# Mutating an antibody Fv against ribosomal protein uL23

The target is large ribosomal subunit protein uL23.

Target sequence: MPSFDPRDLADLVRRPIVTEKATILMEQNKYTFEVIPKASKPEIKAAIEDLFQVKVVKVNTNLPPRKKRRVGKFIGYKPQYKRAIVTVAPGDEDKIRQVLFPEV

Starting Fv, numbered sequentially along each chain: VH: EVQLQQSGADLVKPGASVKLSCTASGFTFTPHFYHWVKQRPEQGLEWIGRILPLNGKTKYDPKFQGKATITTDTSSNTAYLQLSSLTSEDTAVYYCASIYILSDPEDSYWGQGTSVTVSS VL: DIQMTQSPASLSASVGETVTITCRASGNIDGEVAWYQQKQGKSPQLLVYSADNLADGVPSRFSGSGSGTQYSLKINSLQPEDFGSYYCQHPLYSQWTFGGGTKLEIK

Computed backbone of the complex, before any changes:
């Protein structure tokens, strides 16, 4: 693993993205997540593997444009999150899907 | 319904150990972080540590290294906090709280707290 | 690791007053702040998440603000049920850090 020190791997991954497009990708064993902007592809791979106990074969990332935020007379930006599409090895589908779609 | 049910109050002697329980219902146990928080009488909230049952990994605040041990039993949907070598400084209410690994903080759930009294 | 410094430690105010509680992080936390209310003998209850979003059921007289390292909780027009303790929190999934708390008392 590439060395990175300051942060627990669990804190790199925020939430799944469950849009219509992301749902279609799951048929290809590809899962879409919000991650912190500074997370690299190797870090995202390590985080997903550690959290879900799966093998990741590919990570694609995209950093969407920042959205502006107005607070009274000040203008700032909302927190920005990077999108990651993670391809999971064949045979590990149930491990990650069980977390994403838990039974009640 | 979603619940975290904590074990009942304990009165214990100095030097003993205690094991507190936090039982989850209404959601899948393993993909949640289970955090433990201490609150001494009329004091603030102190984070002790947490466990993620999905991968078995723990993390502790350095102040609680050697004092606290966090474990789980997946078959009973229960997280545990064990406190060793009890002193009067361990007299407190202990809360468990859970958060799904992919949720925002507003999806966290808190137990009702367990009072531990260490009598000298 | 991030430390959260909350002030004031205690505060006396009358019903109808407006009060502000502040929390400073030891480093930039990019709005990852929650605020909790705790009434005597009860579990902490979430008021605000992500610096300025009200949790469900929280009255609009509560508001959160801030960025970078400086964050505030404001309570407009205090009601009798607002007296109690308040905590800021930096909530990572892997670890939590609480401010020292503010006890809000009736004057």
């Amino acid at each position: 693993m590439p060395s990175f020190d300051p942060r627990d791997l669990a804190d790199l991954v925020r939430r799944p993205i469950v849009t219509e497009k992301a749902t279609i990708l799951m048929e290809q064993n590809k899962y879409t997540f919000e991650v912190i902007p500074k997370a690299s592809k190797p870090e995202i791979k390590a985080a997903i593997e550690d959290l879900f106990q799966v093998k990741v074969v590919k990570v694609n990332t995209n950093l969407p444009p920042r959205k502006k935020r107005r607070v009274g007379k000040f203008i700032g930006y909302k927190p920005q999150y990077k999108r990651a599409i993670v391809t999971v090895a064949p045979g590990d589908e149930d491990k990650i899907r069980q977390v994403l779609f838990p039974e009640v | 319904e979603v619940q975290l049910q904590q074990s009942g109050a304990d009165l214990v002697k100095p030097g003993a150990s205690v094991k507190l329980s936090c039982t989850a219902s209404g959601f899948t146990f393993t993909p949640h972080f289970y955090h433990w928080v201490k609150q001494r009488p009329e004091q603030g909230l102190e984070w002790i540590g947490r466990i993620l049952p999905l991968n078995g990994k723990t993390k502790y605040d350095p102040k609680f290294q050697g004092k606290a041990t966090i474990t789980t039993d997946t078959s009973s949907n229960t997280a545990y906090l064990q406190l060793s070598s009890l002193t009067s400084e361990d007299t407190a209410v202990y809360y468990c709280a859970s958060i799904y690994i992919l949720s925002d903080p507003e999806d966290s759930y808190w137990g009702q707290g367990t009072s531990v009294t260490v009598s000298s | 690791d991030i430390q959260m410094t909350q002030s004031p430690a205690s505060l006396s105010a009358s019903v109808g007053e407006t009060v502000t509680i502040t929390c400073r992080a030891s480093g930039n936390i990019d709005g990852e702040v929650a605020w909790y209310q705790q009434k005597q003998g009860k579990s902490p209850q979430l008021l605000v998440y992500s610096a300025d979003n009200l949790a469900d059921g929280v009255p609009s007289r509560f508001s959160g603000s801030g960025s970078g390292t400086q964050y505030s909780l404001k309570i407009n027009s205090l009601q009798p049920e607002d007296f109690g303790s308040y905590y800021c929190q930096h909530p990572l999934y892997s670890q939590w850090t609480f401010g020292g708390g503010t006890k809000l008392e009736i004057k």

Nothing here is measured in a laboratory: every structure and every effect is a computed prediction.

Step 1. VH Tyr100Lys, in CDR-H3, is predicted to bind better and becomes the parent sequence. Tyrosine lies against target Val99 and hydrogen-bonds to its backbone, whereas lysine only grazes it. Elsewhere, VH Leu102 reaches target Val13, VL Glu32 hydrogen-bonds to target Tyr81, and VH Phe33 loosens from target Ala10. Lysine's own contacts do not explain the gain, though its charge may suit the target's acidic C-terminus.

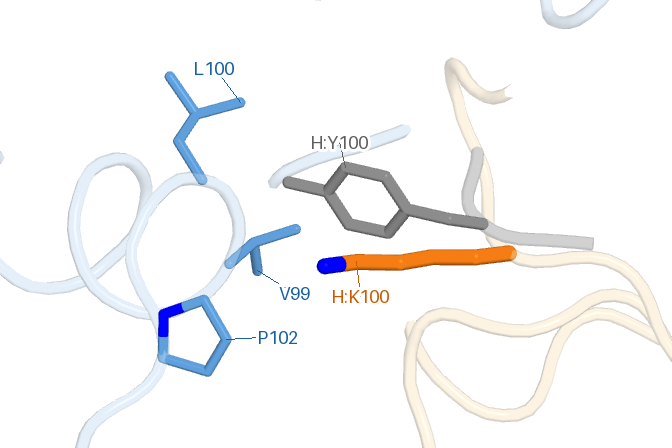
VH Tyr100Lys beside target Val99, Leu100 and Pro102, with the old side chain gray, the new one orange and the target's residues blue. In every panel, a dashed line is a polar contact in that particular model; a bond that most other predictions lack is treated as absent in the text.

Step 2. With VH Ile101Asp + Leu102Gln, both in CDR-H3, predicted affinity decreases sharply. In the parent sequence, Ile101 rests on target Phe52 and Val99, and Leu102 on target Val13, Pro16, Phe33 and Phe52. The variant cannot be placed reliably. Burying polar groups in this hydrophobic patch is probably costly, although the two effects cannot be separated.

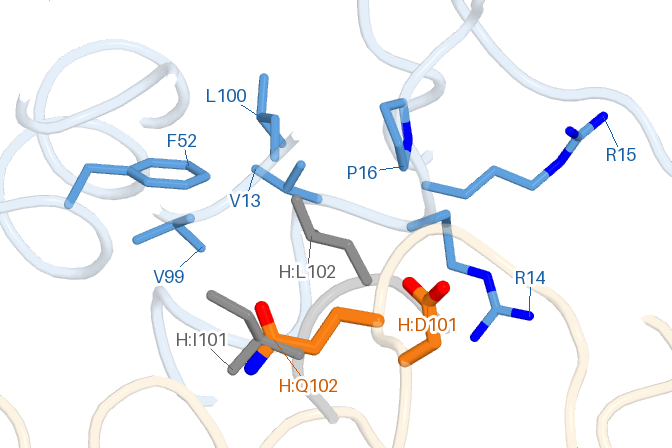
VH Ile101Asp + Leu102Gln laid onto the earlier design's pose, near target Val13, Pro16, Phe52 and Val99.

Step 3. VH Asn55Ser + Leu102Tyr is a much poorer predicted binder, with no dependable binding mode. Asn55, in CDR-H2, normally hydrogen-bonds to the side chain and backbone of target Asp50. Serine may be too short to do so, and tyrosine may crowd the leucine's site. Either could be responsible.

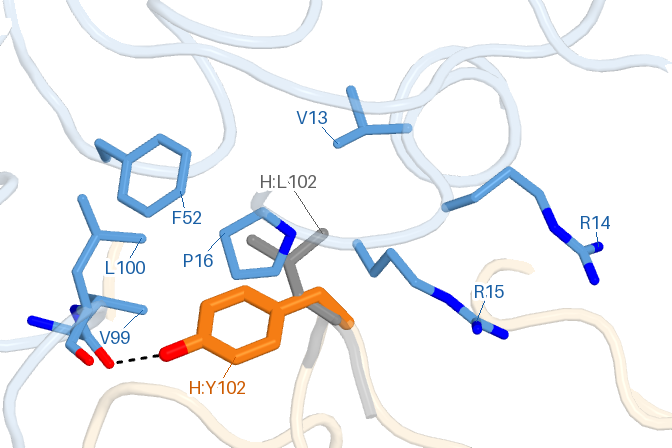
VH Leu102Tyr among target Val13, Arg15, Pro16 and Phe52.

Step 4. VH Pro31Lys, in CDR-H1, leaves predicted affinity about the same. Lysine keeps proline's contact with target Val99 and adds hydrogen bonds to the backbone of target Gln98, Val99 and Phe101. VH Phe33 regains target Ala10, but VH Ile101 loses target Phe52 and VH Leu102 loses target Phe33. The gains and losses may cancel, and proline is retained.

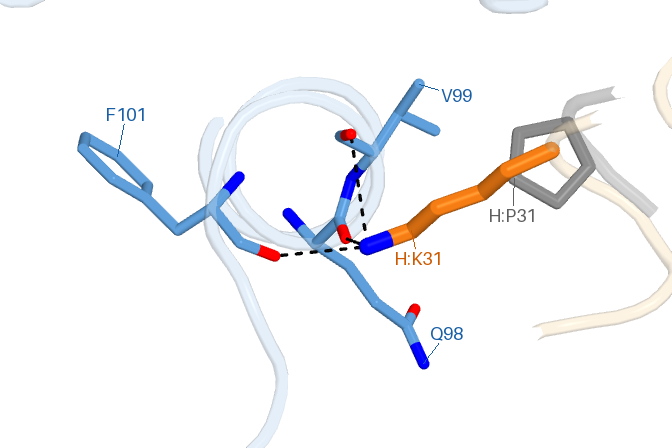
VH Pro31Lys beside target Gln98, Val99 and Phe101.

Step 5. VH Lys100Asp is predicted to bind far worse. Although lysine makes only glancing contact with target Val99, its replacement leaves the complex without a credible arrangement. Val99 ends a helix, where exposed carbonyl oxygens tend to favor positive charge. This could explain why lysine outperforms neutral tyrosine and aspartate falls well below both.

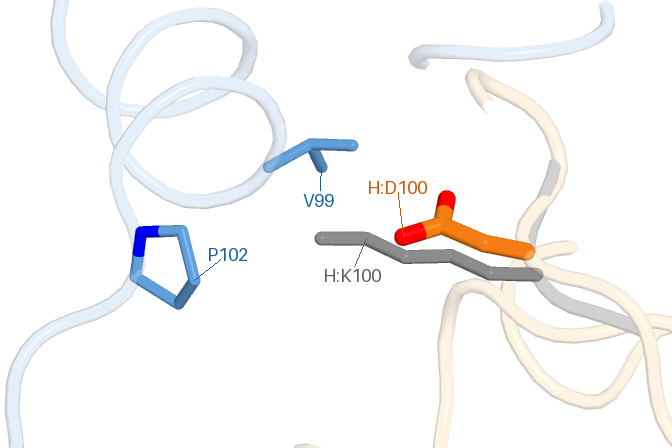
VH Lys100Asp near target Val99 and Pro102.

Step 6. VH Ser103Gly, in CDR-H3, makes little difference to predicted binding and is not kept. Serine just brushes target Arg14 and glycine has no stable contact, so little seems to depend on this side chain. Elsewhere, VH Leu54 meets target Phe52 and VL Asp30 meets target Pro79, while VL Glu32 loses its bond to target Tyr81.

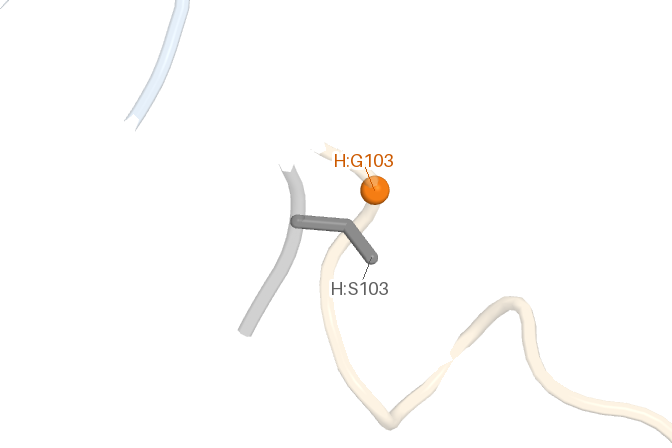
VH Ser103Gly, with no target residue close enough to be drawn.

Step 7. Predicted affinity decreases greatly for VH Phe33Pro + VL Tyr93Phe, and the Fv's position becomes uncertain. VH Phe33, in CDR-H1, lightly touches target Ala10 in the parent sequence. VL Tyr93, in CDR-L3, lies along target Arg14, hydrogen-bonds to its backbone, and uses its own backbone to bond to target Asp11. Phenylalanine lacks the hydroxyl, and proline may distort CDR-H1, but neither effect is isolated.

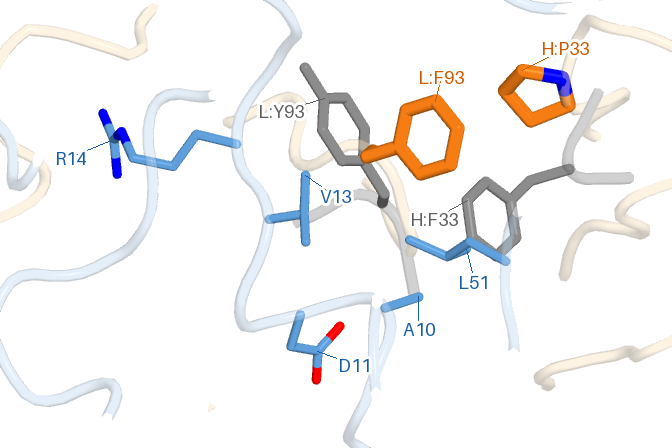
VH Phe33Pro + VL Tyr93Phe near target Ala10, Asp11, Arg14 and Leu51.

Step 8. VH Ile101Val + Ser103Asp gives a poorer predicted binder. Valine, one carbon smaller than isoleucine, still touches target Val99 but no longer reaches target Phe52. Aspartate finds no steady partner, even though the serine it replaces grazes target Arg14. Lost hydrophobic contact is a plausible cause, but the added charge may contribute.

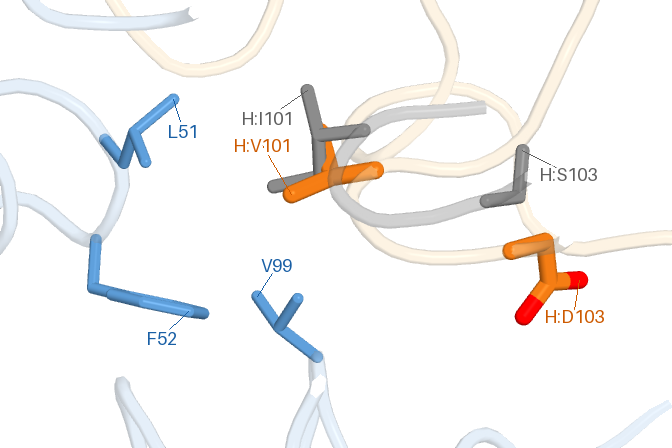
VH Ile101Val + Ser103Asp, with target Leu51, Phe52 and Val99.

Step 9. VH Leu102Tyr alone is predicted to bind much worse. Leucine's fit against target Val13, Pro16, Phe33 and Phe52 gives way to an unreliable complex, suggesting that the site cannot accept a large ring with a polar tip. This mutation is enough to account for step 3, which leaves the effect of VH Asn55Ser unknown.

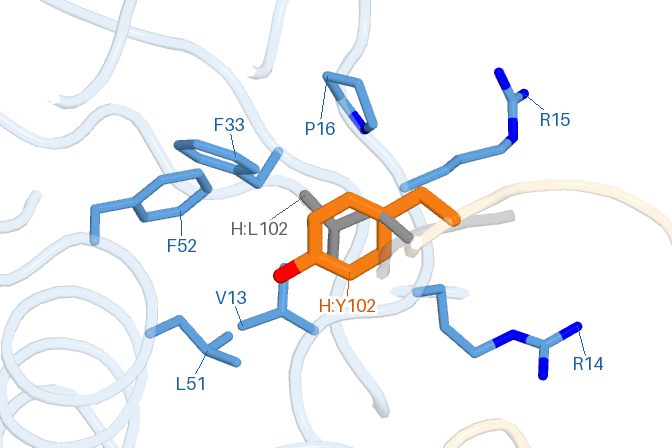
VH Leu102Tyr among target Val13, Pro16, Phe33 and Phe52.

Step 10. VL Tyr93Val increases predicted affinity and joins the parent sequence. Valine gives up tyrosine's contacts with target Arg14, keeps the backbone hydrogen bond to target Asp11, and settles against target Ala10. VH Phe33 now meets target Leu51 and VH Leu54 meets target Phe52, although VH Asn55 loses its bond to the side chain of target Asp50. The smaller residue may let the Fv seat more snugly.

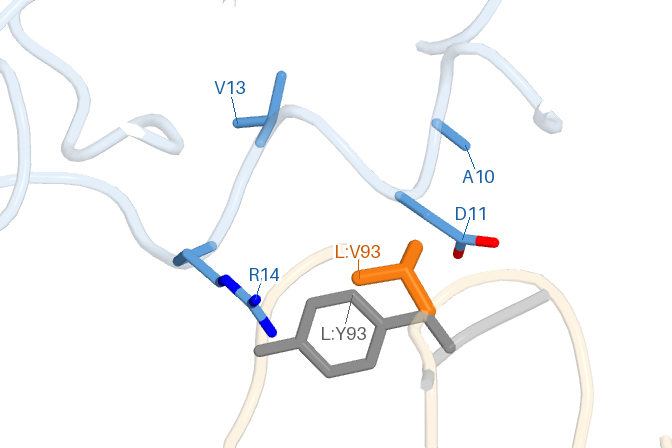
VL Tyr93Val beside target Ala10, Asp11, Val13 and Arg14.

Step 11. Predicted binding is essentially unchanged by VL Gln95Ser, in CDR-L3. Neither residue makes lasting contact with the target, which probably explains the indifference. Glutamine stays.

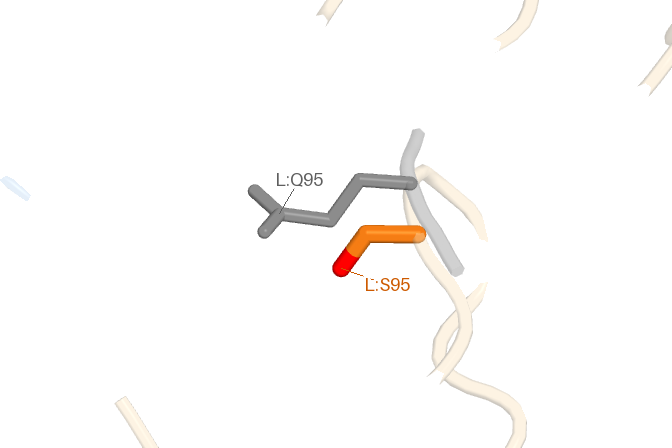
VL Gln95Ser, with no target residue near enough to be drawn.

Step 12. The VH Pro31Thr + Asn55Leu variant is a far poorer predicted binder and has no trustworthy placement. Pro31 only skims target Val99 in the parent sequence, whereas Asn55 touches target Gln53 and hydrogen-bonds to the backbone of target Asp50. Leucine's side chain cannot make that bond, so it is the likelier cause, though replacing proline could also alter CDR-H1.

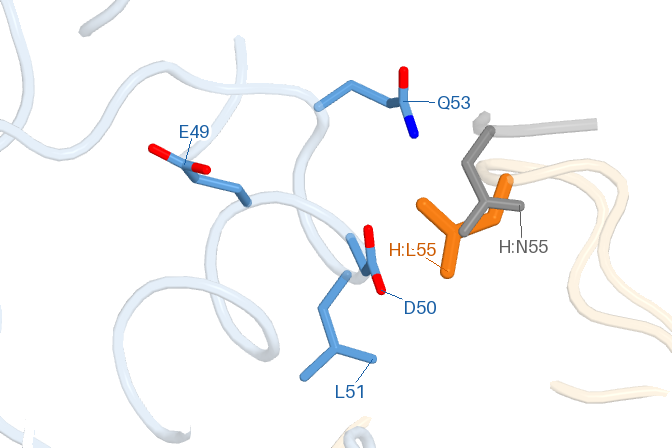
VH Asn55Leu near target Glu49, Asp50, Leu51 and Gln53.

Step 13. VH Asp107Asn + VL Gly31Asn is predicted to bind better, and both mutations enter the parent sequence. VH position 107, in CDR-H3, has no stable target contact before or after, while the new asparagine in CDR-L1 just reaches target Pro79. Target Asp8 loses a salt bridge with VH Arg50 and contact with VL Ser94. These contacts do not explain the improvement, and neither mutation can be credited alone.

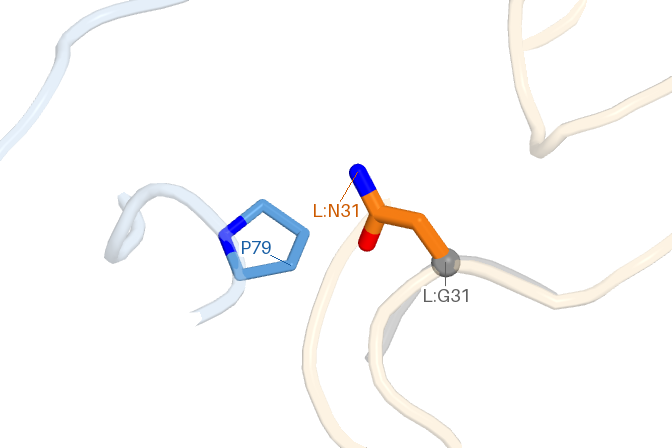
VL Gly31Asn near target Pro79, with the old binder laid onto the new pose.

Step 14. For VH Leu52Phe, in CDR-H2, predicted affinity decreases. The ring presses on target Leu51, which leucine scarcely reaches. VH Asn55 regains its bond to the side chain of target Asp50 and VH Leu102 touches target Pro16, while VH Pro31 loses target Gln98. The contacts offer no clear reason for the decline, though extra bulk may strain the fit.

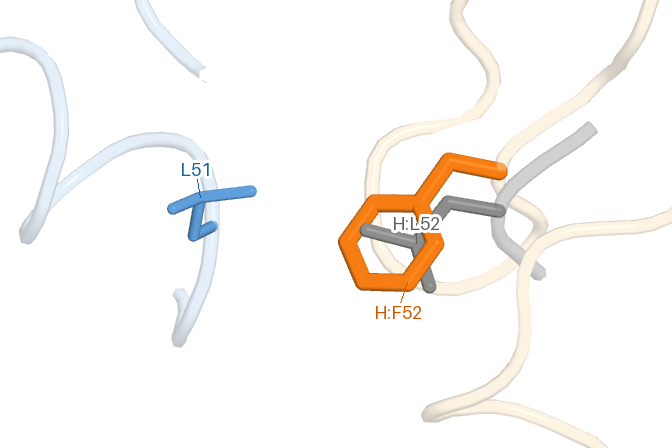
VH Leu52Phe beside target Leu51.

Step 15. VH Leu54Gly + Asp104Met is predicted to bind about as well as the parent sequence, which is retained. In CDR-H2, glycine gives up leucine's contact with target Phe52 and grazes target Gln53. In CDR-H3, methionine merely brushes target Arg15, where aspartate forms a salt bridge. VH Asn55 also loses target Gln53, but other contacts may compensate: VH Arg50 with target Asp8, VH Asn55 with target Asp50, and VH Leu102 with target Pro16.

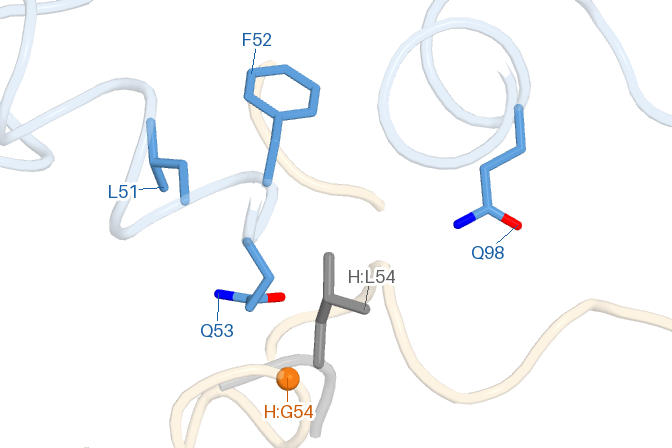
VH Leu54Gly near target Leu51, Phe52, Gln53 and Gln98.

Step 16. VL Leu92Glu, in CDR-L3, yields a poorer predicted binder. Leucine lies against target Asp11, and glutamate puts a second negative charge beside it. Repulsion probably outweighs the contacts gained by VH Arg50 and VL Ser94 with target Asp8 and by VH Leu102 with target Pro16.

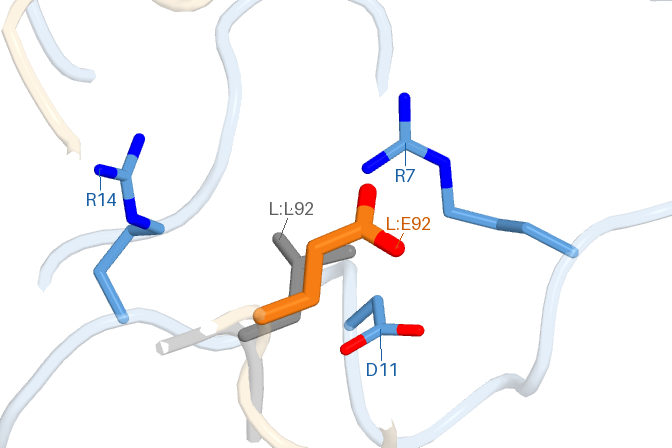
VL Leu92Glu near target Arg7, Asp11 and Arg14.

The best design is the parent sequence from step 13, carrying VH Tyr100Lys + Asp107Asn and VL Gly31Asn + Tyr93Val. It is predicted to bind far better than the starting Fv, with moderate confidence in the modelled interface.

Final sequence: VH: EVQLQQSGADLVKPGASVKLSCTASGFTFTPHFYHWVKQRPEQGLEWIGRILPLNGKTKYDPKFQGKATITTDTSSNTAYLQLSSLTSEDTAVYYCASIKILSDPENSYWGQGTSVTVSS VL: DIQMTQSPASLSASVGETVTITCRASGNIDNEVAWYQQKQGKSPQLLVYSADNLADGVPSRFSGSGSGTQYSLKINSLQPEDFGSYYCQHPLVSQWTFGGGTKLEIK

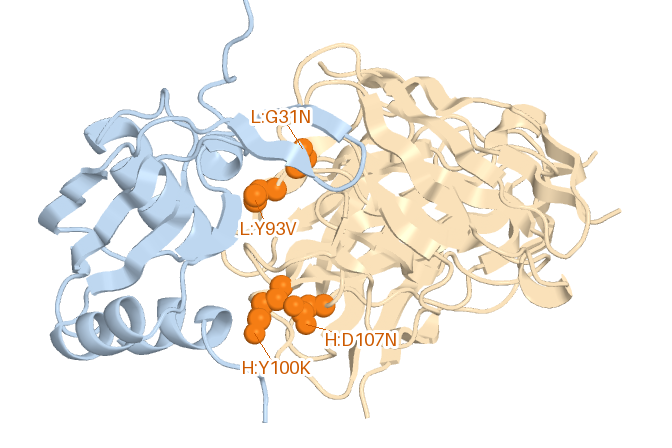
The whole final complex, with the target pale blue, the binder pale orange and side chains that differ from the start as orange spheres.

Against this target, the predictions favor aliphatic side chains at the center: VH Ile101 on target Leu51, Phe52 and Val99, and VH Leu102 on target Val13, Phe33 and Phe52. Beside them they favor a positive VH Lys100, which in the final model hydrogen-bonds to the backbone of target Val99 and Phe101. In CDR-L3 they favor a small hydrophobic VL Val93 on target Ala10 and an uncharged VL Leu92 beside target Asp11, which also bonds to VL Val93 and Ser94.

Around this core, VH Asn55 bonds to the backbone of target Asp50 and appears worth keeping. Salt bridges link VH Lys57 to target Asp50, VH Lys59 to target Asp8, and both VH Asp104 and VL Glu32 to target Arg15, though none is tested alone. The predictions disfavor acidic residues at VH 100 and VL 92, tyrosine at VH 102 and phenylalanine at VH 52. On the evidence of paired mutations only, they also disfavor polar residues at VH 101 and 102 and a shorter side chain at VH 101.